Student: The target is a bacterial aminotransferase class I/classII domain-containing protein, possibly just one domain of it: MGVRTWPSATNFLLIGLGDRDAHEVRSRMKARGVGVRAFPDLPVAGSAIRLTLGPAVVNDRVLAVLEEVLA

The starting binder is a nanobody, numbered sequentially along its chain: QVQLQESGGGLVQAGGSLRLSCAASGNTFGIVRMGWYRQAPGKEREFVAGIGRLGYTTYADSVKGRFTISRDNAKNTVYLQMNSLKPEDTAVYYCAVLSLRGGGVVEIRRYWGQGTQVTVSS

Computed backbone of the complex, before any changes:
Amino acid sequence: MGVRTWPSATNFLLIGLGDRDAHEVRSRMKARGVGVRAFPDLPVAGSAIRLTLGPAVVNDRVLAVLEEVLA
Amino acid sequence: QVQLQESGGGLVQAGGSLRLSCAASGNTFGIVRMGWYRQAPGKEREFVAGIGRLGYTTYADSVKGRFTISRDNAKNTVYLQMNSLKPEDTAVYYCAVLSLRGGGVVEIRRYWGQGTQVTVSS
């Protein structure tokens, strides 16, 4: 999980966080029951998180957690 | 860019009801959540309620059971039905949307309305 990852057969969404710390965002999401991967300094994207895409209703709930964390 | 137009604020007695509306226009394709925040004088802006594209709702504990959020995806409009209003609900209410933009690395954006005043008298 701490190693560099890339897209494979798994659907995912890579979200750039701008100035926000990727490890802090991941930690706050974990506290709310949502696991993501954190990338603090990608070559182009900078600070980012990776969400694995699931069923649409699960994705809807995951985005609610992201909204709360980014507030 | 997204533009947000709020309506429905006003003055109401404790125990009363109000319904807020917020219509989103512009580049609305990427909107994944719509919701409401509020800010009372001298306090930080706080989350009130949010709703996702598929209808998943979230509420602050202080408003659960009294407020109901809903959305009309065809109109890109979010509504907040506020019942059993209390003086502590007095605040400027801001419509907010969360939008994801871009391709391979999506950019997350939050857009805010201008706010609408809700005043609950005792």
């Amino acid at each position: 999980m701490g190693v560099r990852t890339w897209p494979s057969a798994t659907n995912f969404l890579l979200i750039g966080l701008g100035d926000r710390d990727a490890h802090e965002v991941r930690s706050r999401m974990k506290a709310r029951g949502v696991g993501v991967r954190a990338f603090p300094d990608l070559p182009v994207a900078g600070s980012a998180i990776r969400l694995t895409l699931g069923p649409a209703v699960v994705n809807d709930r995951v985005l609610a957690v992201l909204e709360e964390v980014l507030a | 860019q997204v533009q947000l137009q709020e309506s429905g604020g006003g003055l109401v007695q404790a125990g009363g009801s109000l319904r807020l509306s917020c219509a989103a226009s512009g580049n609305t394709f990427g909107i994944v959540r719509m919701g409401w925040y509020r800010q009372a004088p001298g306090k930080e802006r706080e989350f009130v309620a949010g709703i996702g594209r598929l209808g998943y709702t979230t509420y602050a504990d202080s408003v659960k059971g009294r407020f109901t959020i809903s959305r009309d995806n065809a109109k890109n409009t979010v509504y907040l039905q506020m019942n059993s209003l209390k003086p502590e609900d007095t605040a400027v209410y801001y419509c907010a949307v969360l939008s994801l933009r871009g391709g391979g690395v999506v950019e997350i954006r939050r857009y805010w309305g201008q706010g609408t005043q809700v005043t609950v008298s005792s």

Tutor: All structures and binding effects here are model predictions, so experiments might show something different.

Student: Following Tyr56→Ser in the binder's CDR2, how does binding compare with the starting design?

Tutor: It is predicted to be worse. Tyr56 lies against the target's helical Asp60, Arg61 and Ala64. Serine hydrogen-bonds to Asp60 but loses that packing, and the backbone bonds from the binder's Arg53 and Leu54 to Asp60 disappear. New contacts, including a salt bridge from the binder's Arg33 to Asp60, apparently cannot compensate. The starting design remains the current lead.

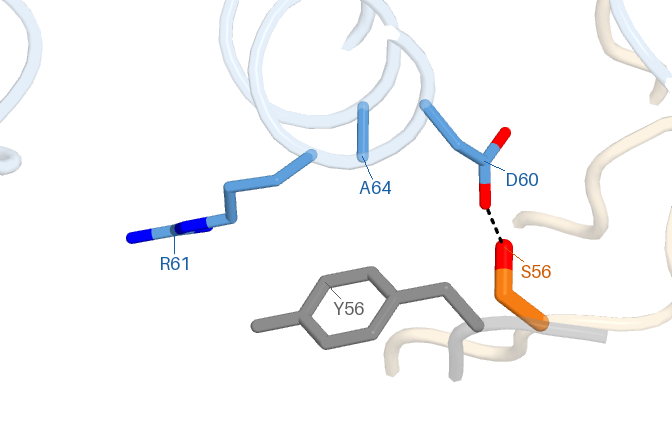
Tyr56→Ser beside Asp60, Arg61 and Ala64, with the old side chain gray, the new one orange and target residues blue. Dashes in these pictures mark polar contacts in a single prediction; the text goes by what most predictions agree on, which may be fewer bonds.

Student: Does Leu100→Tyr in CDR3 weaken the interaction?

Tutor: Yes, the predicted weakening is large. Leu100 only grazes the target's Leu13 and Leu63, and the mutant has no reliable binding pose. Perhaps the space is too tight for an aromatic ring.

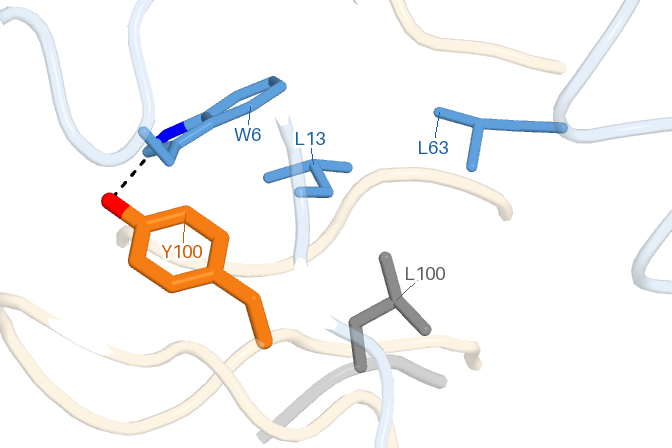
Leu100→Tyr with the target's Trp6, Leu13 and Leu63.

Student: Does binding get worse or better with Ile108→Leu, also in CDR3?

Tutor: Most likely neither, by the predictions. Both side chains rest on the target's Ile15, Leu66 and Leu70, a hydrophobic patch between strand and helix that seems to accept either shape. The current lead keeps isoleucine.

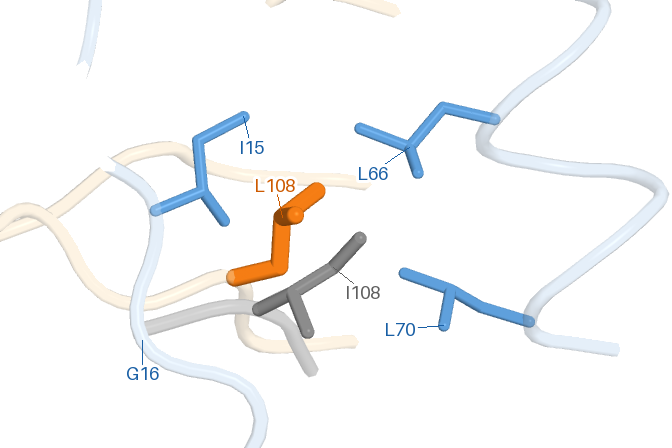
Ile108→Leu with the target's Ile15, Gly16, Leu66 and Leu70.

Student: What is the net effect of Arg33→Lys in CDR1 together with Tyr56→Trp?

Tutor: A large predicted loss, with no dependable pose. The binder's Arg33 normally lies along the target's Leu63, Ala64 and Glu67, forming a salt bridge with the last. Lysine keeps the charge but has less reach, while tryptophan may crowd the helix where Tyr56 fits. Either change could be responsible.

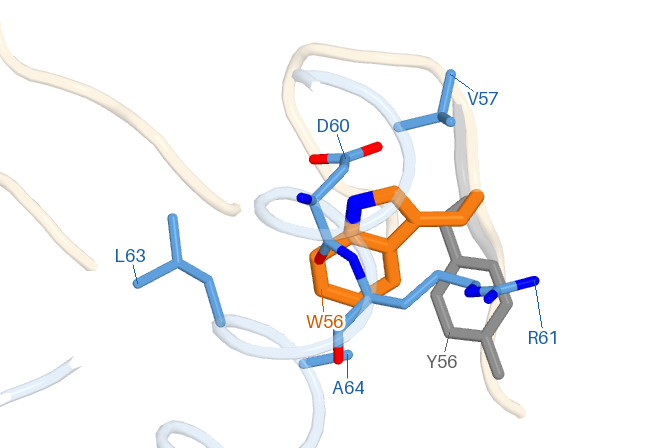
Tyr56→Trp laid onto the earlier design's pose, near the target's Asp60, Arg61 and Ala64.

Student: How does the Tyr56→Gly mutant compare with the current lead?

Tutor: It is expected to bind far worse, and its position on the target is uncertain. Glycine removes the ring covering the target's Asp60, Arg61 and Ala64, and may also make CDR2 too flexible.

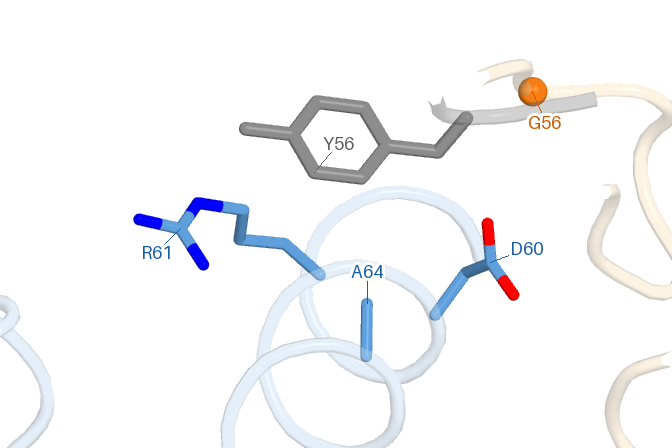
Tyr56→Gly with the target's Asp60, Arg61 and Ala64.

Student: Do Gly55→Val and Tyr56→His together weaken the interaction?

Tutor: Yes, severely in the prediction, and no convincing pose emerges. Both original CDR2 residues hydrogen-bond through their backbones to the target's Asp60. Valine could distort that turn, and histidine offers a smaller, more polar ring, but their effects cannot be separated.

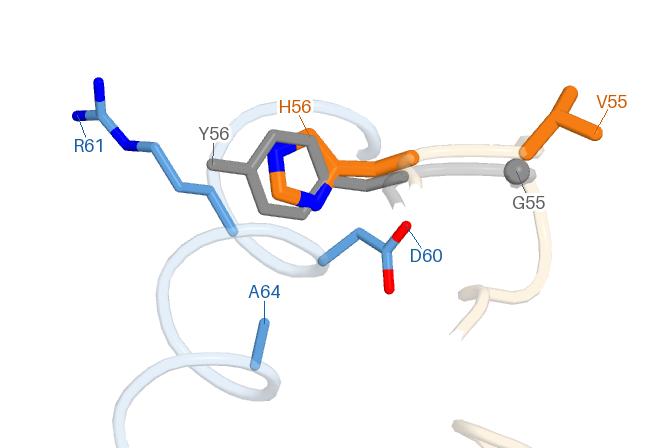
Gly55→Val and Tyr56→His with the target's Asp60, Arg61 and Ala64.

Student: Is binding worse or better with Gly104→Ala and Ile108→Arg in CDR3?

Tutor: Much worse, according to the prediction, which settles on no pose. The binder's Gly104 only brushes the target's Leu14, whereas Ile108 occupies the hydrophobic patch. Putting a charge there is a plausible cause, though alanine could also restrict the loop.

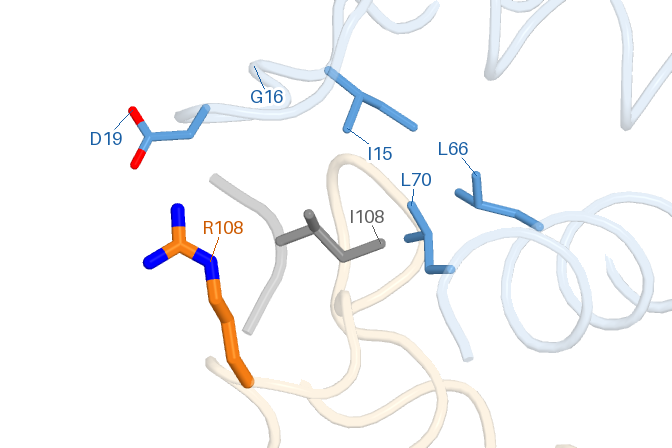
Ile108→Arg laid onto the earlier design's pose, near the target's Ile15, Asp19, Leu66 and Leu70.

Student: What is the net effect of Tyr56→Asp?

Tutor: A heavy computed loss, without a trustworthy pose. Aspartate cannot supply the ring's broad packing surface, and its negative charge may be repelled by the target's Asp60.

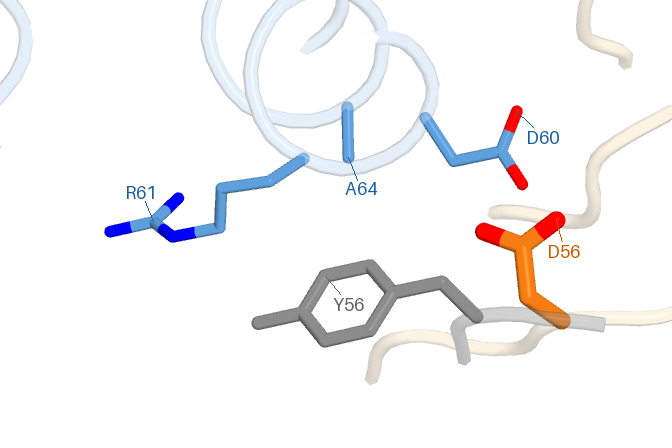
Tyr56→Asp with the target's Asp60, Arg61 and Ala64.

Student: Following Ile108→Thr, how does the binder compare with the current lead?

Tutor: It is predicted to bind far worse and cannot be placed reliably. Threonine branches like isoleucine but is smaller and carries a hydroxyl. Since leucine is tolerated, the target's Ile15, Leu66 and Leu70 seem to need nonpolar bulk more than a particular branching pattern.

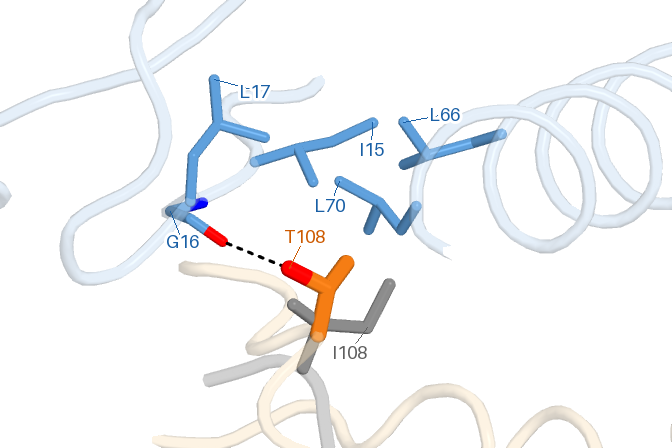
Ile108→Thr with the target's Ile15, Leu66 and Leu70.

Student: Does Tyr56→Phe combined with Arg110→Trp in CDR3 weaken the interaction?

Tutor: Yes, the modelled interaction weakens sharply, leaving no clear pose. Phenylalanine keeps the ring but drops the hydroxyl. Tryptophan replaces an arginine that hydrogen-bonds to the backbone of the target's Glu67. This pair cannot tell us whether phenylalanine alone would be tolerated.

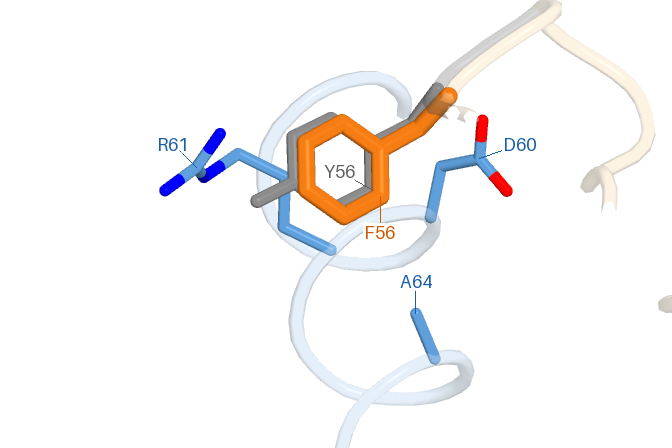
Tyr56→Phe with the target's Asp60, Arg61 and Ala64.

Student: Does binding get worse or better with Gly52→Tyr in CDR2?

Tutor: Most likely far worse, as no credible pose is predicted. The binder's Gly52 makes only glancing contact with the target's Asp60, but it directly precedes the turn that holds that residue. A bulky ring may collide with the helix or displace the turn.

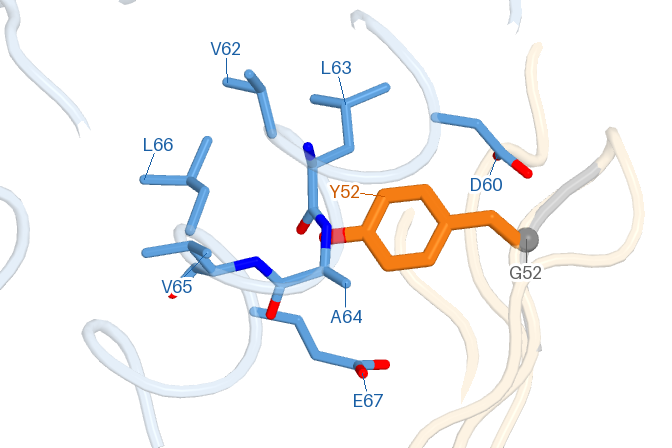
Gly52→Tyr laid onto the earlier design's pose, near the target's Asp60, Leu63, Ala64 and Glu67.

Student: What is the net effect of Tyr56→Lys?

Tutor: A large predicted loss, with the pose unresolved. Lysine might pair with the target's Asp60, but Arg61 is also close, and a flexible chain is probably a poor substitute for a flat ring against this helix.

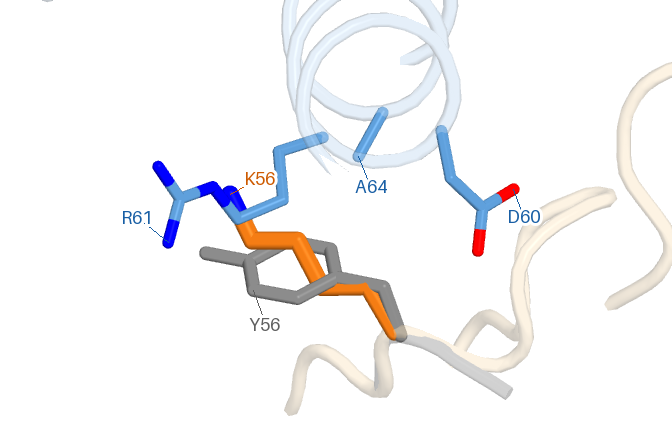
Tyr56→Lys laid onto the earlier design's pose, near the target's Asp60, Arg61 and Ala64.

Student: With Val105→Ile and Glu107→Tyr in CDR3, how does the binder compare with the current lead?

Tutor: It is predicted to bind better. Val105 touches the target's Leu14 and Ala45, while the larger isoleucine touches Val44 and Ala45 in a target loop. Glu107 has no lasting contact, but tyrosine lies against the target's Gly16, whose lack of a side chain leaves room for a ring. Added packing may explain the gain, though neither change can be credited alone. Both go forward in the new current lead.

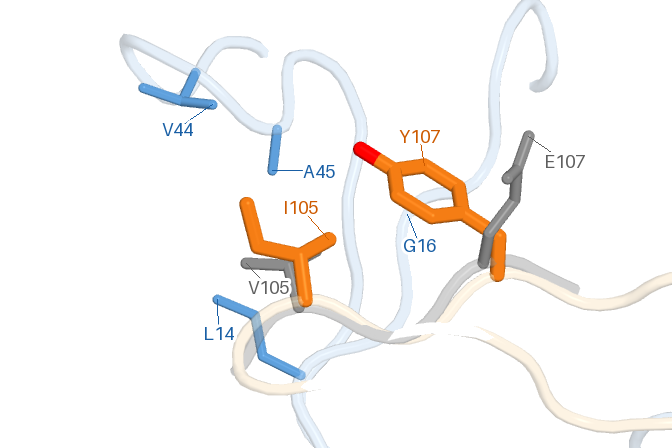
Val105→Ile and Glu107→Tyr with the target's Leu14, Gly16, Val44 and Ala45.

Student: Does Leu54→Glu in CDR2 weaken the interaction?

Tutor: No, the predicted interaction tightens. Like leucine, glutamate sits against the target's Ala56, Val57 and Asp60 and keeps the backbone bond to Asp60. Elsewhere, the binder's Ile108 loses contact with the target's Leu70. These contacts do not explain the improvement. Glu54 joins the current lead.

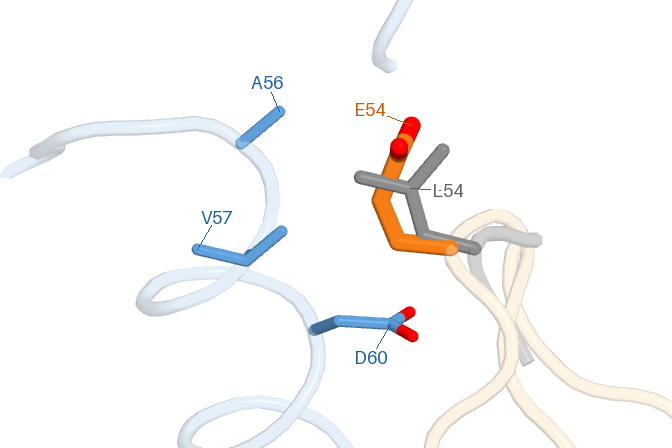
Leu54→Glu with the target's Ala56, Val57 and Asp60.

Student: Is binding worse or better with Leu98→Tyr and Leu100→Ile in CDR3?

Tutor: Worse, the prediction suggests. Tyrosine keeps Leu98's contact with the target's Glu67. In the current lead, Leu100 rests against the target's Trp6, but isoleucine only skims Trp6 and Leu13. The binder gains a hydrogen bond from Tyr37 to the target's Glu67, plus packing from Ile105 and Val106 onto the target's strand, yet these do not suffice. Either change may be the cause, and neither is kept.

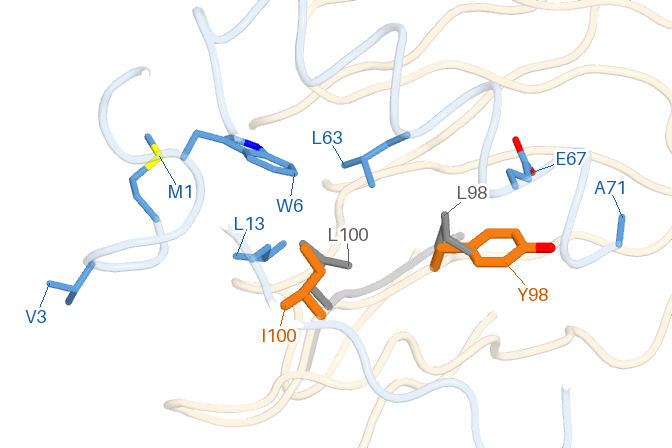
Leu98→Tyr and Leu100→Ile with the target's Trp6, Leu13, Leu63 and Glu67.

Student: What is the net effect of Thr57→Ala, at the end of CDR2?

Tutor: Essentially none is predicted. Neither side chain makes steady contact with the target. The binder's Leu100 loses its packing on the target's Trp6 at no evident cost, so that contact alone probably does not explain the previous mutant. The current lead keeps threonine.

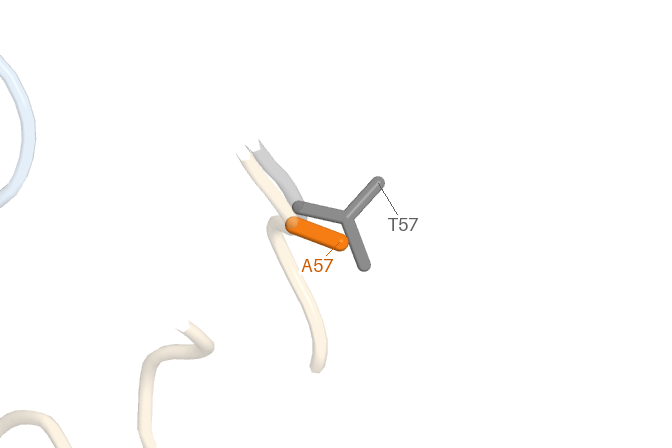
Thr57→Ala, with no target residue close enough to be drawn.

Student: Following Glu54→Arg, how does the binder compare with the current lead?

Tutor: It is expected to bind far worse. Arginine forms a salt bridge with the target's Asp60, but the Val57 contact goes, as do the backbone bonds to Asp60 from binder residues 53 through 56. The binder's Tyr37 gains contacts with the target's Glu67 and Ala71, and Tyr107 with Ala45. One salt bridge appears to displace a more valuable network, which both leucine and glutamate preserve. Glu54 stays.

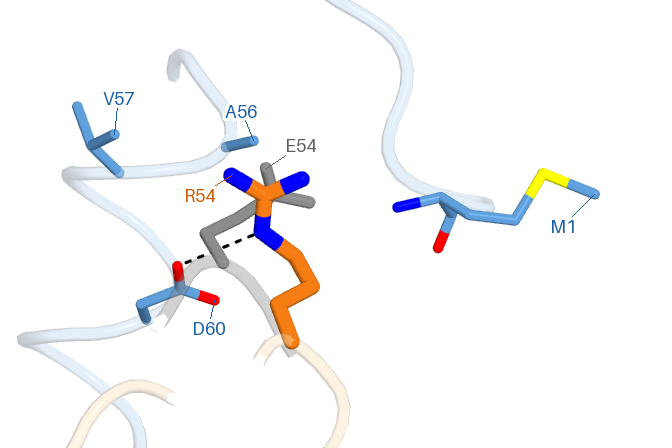
Glu54→Arg with the target's Ala56, Val57 and Asp60.

Student: Which design comes out best overall?

Tutor: The one carrying Leu54→Glu, Val105→Ile and Glu107→Tyr. It is predicted to bind far better than the starting design, with moderate confidence in its interface.

Its sequence is: QVQLQESGGGLVQAGGSLRLSCAASGNTFGIVRMGWYRQAPGKEREFVAGIGREGYTTYADSVKGRFTISRDNAKNTVYLQMNSLKPEDTAVYYCAVLSLRGGGIVYIRRYWGQGTQVTVSS

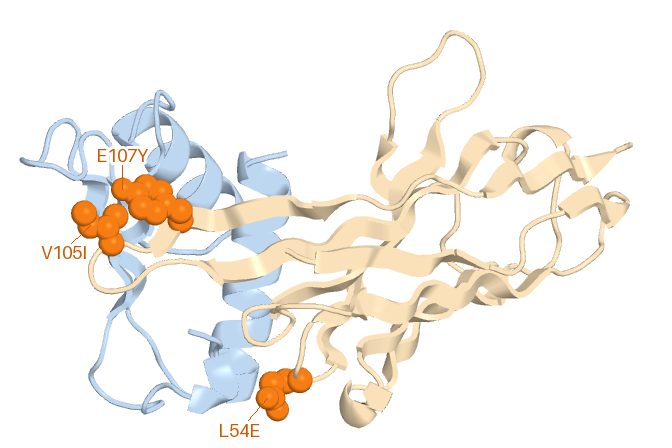
The final complex, with the target pale blue, the binder pale orange and side chains that differ from the start as orange spheres.

Student: What does this target want from a binder?

Tutor: The predictions favor a grip on both its helix and its neighboring strand. At the helix, the backbone of binder residues 53 through 56 holds the target's Asp60, with glutamate preferred at 54 and tyrosine at 56 covering Asp60, Arg61 and Ala64. Farther along, the binder's Val32 meets Leu63, while its Arg33, Leu98 and Arg110 engage Glu67, though none of these four is changed alone.

At the strand, the binder's Val106 pairs backbone to backbone with the target's Leu14 and Gly16. The favored combination flanks it with isoleucine at 105, against the target's Val44 and Ala45, and tyrosine at 107, over Gly16. Binder position 108 suits isoleucine or leucine against the target's Ile15 and Leu66.

The predictions argue against small or charged replacements for the binder's Tyr56, polar side chains at 108, tyrosine at 52 or 100, and arginine at 54, where a new salt bridge comes with the loss of the backbone grip on the target's Asp60.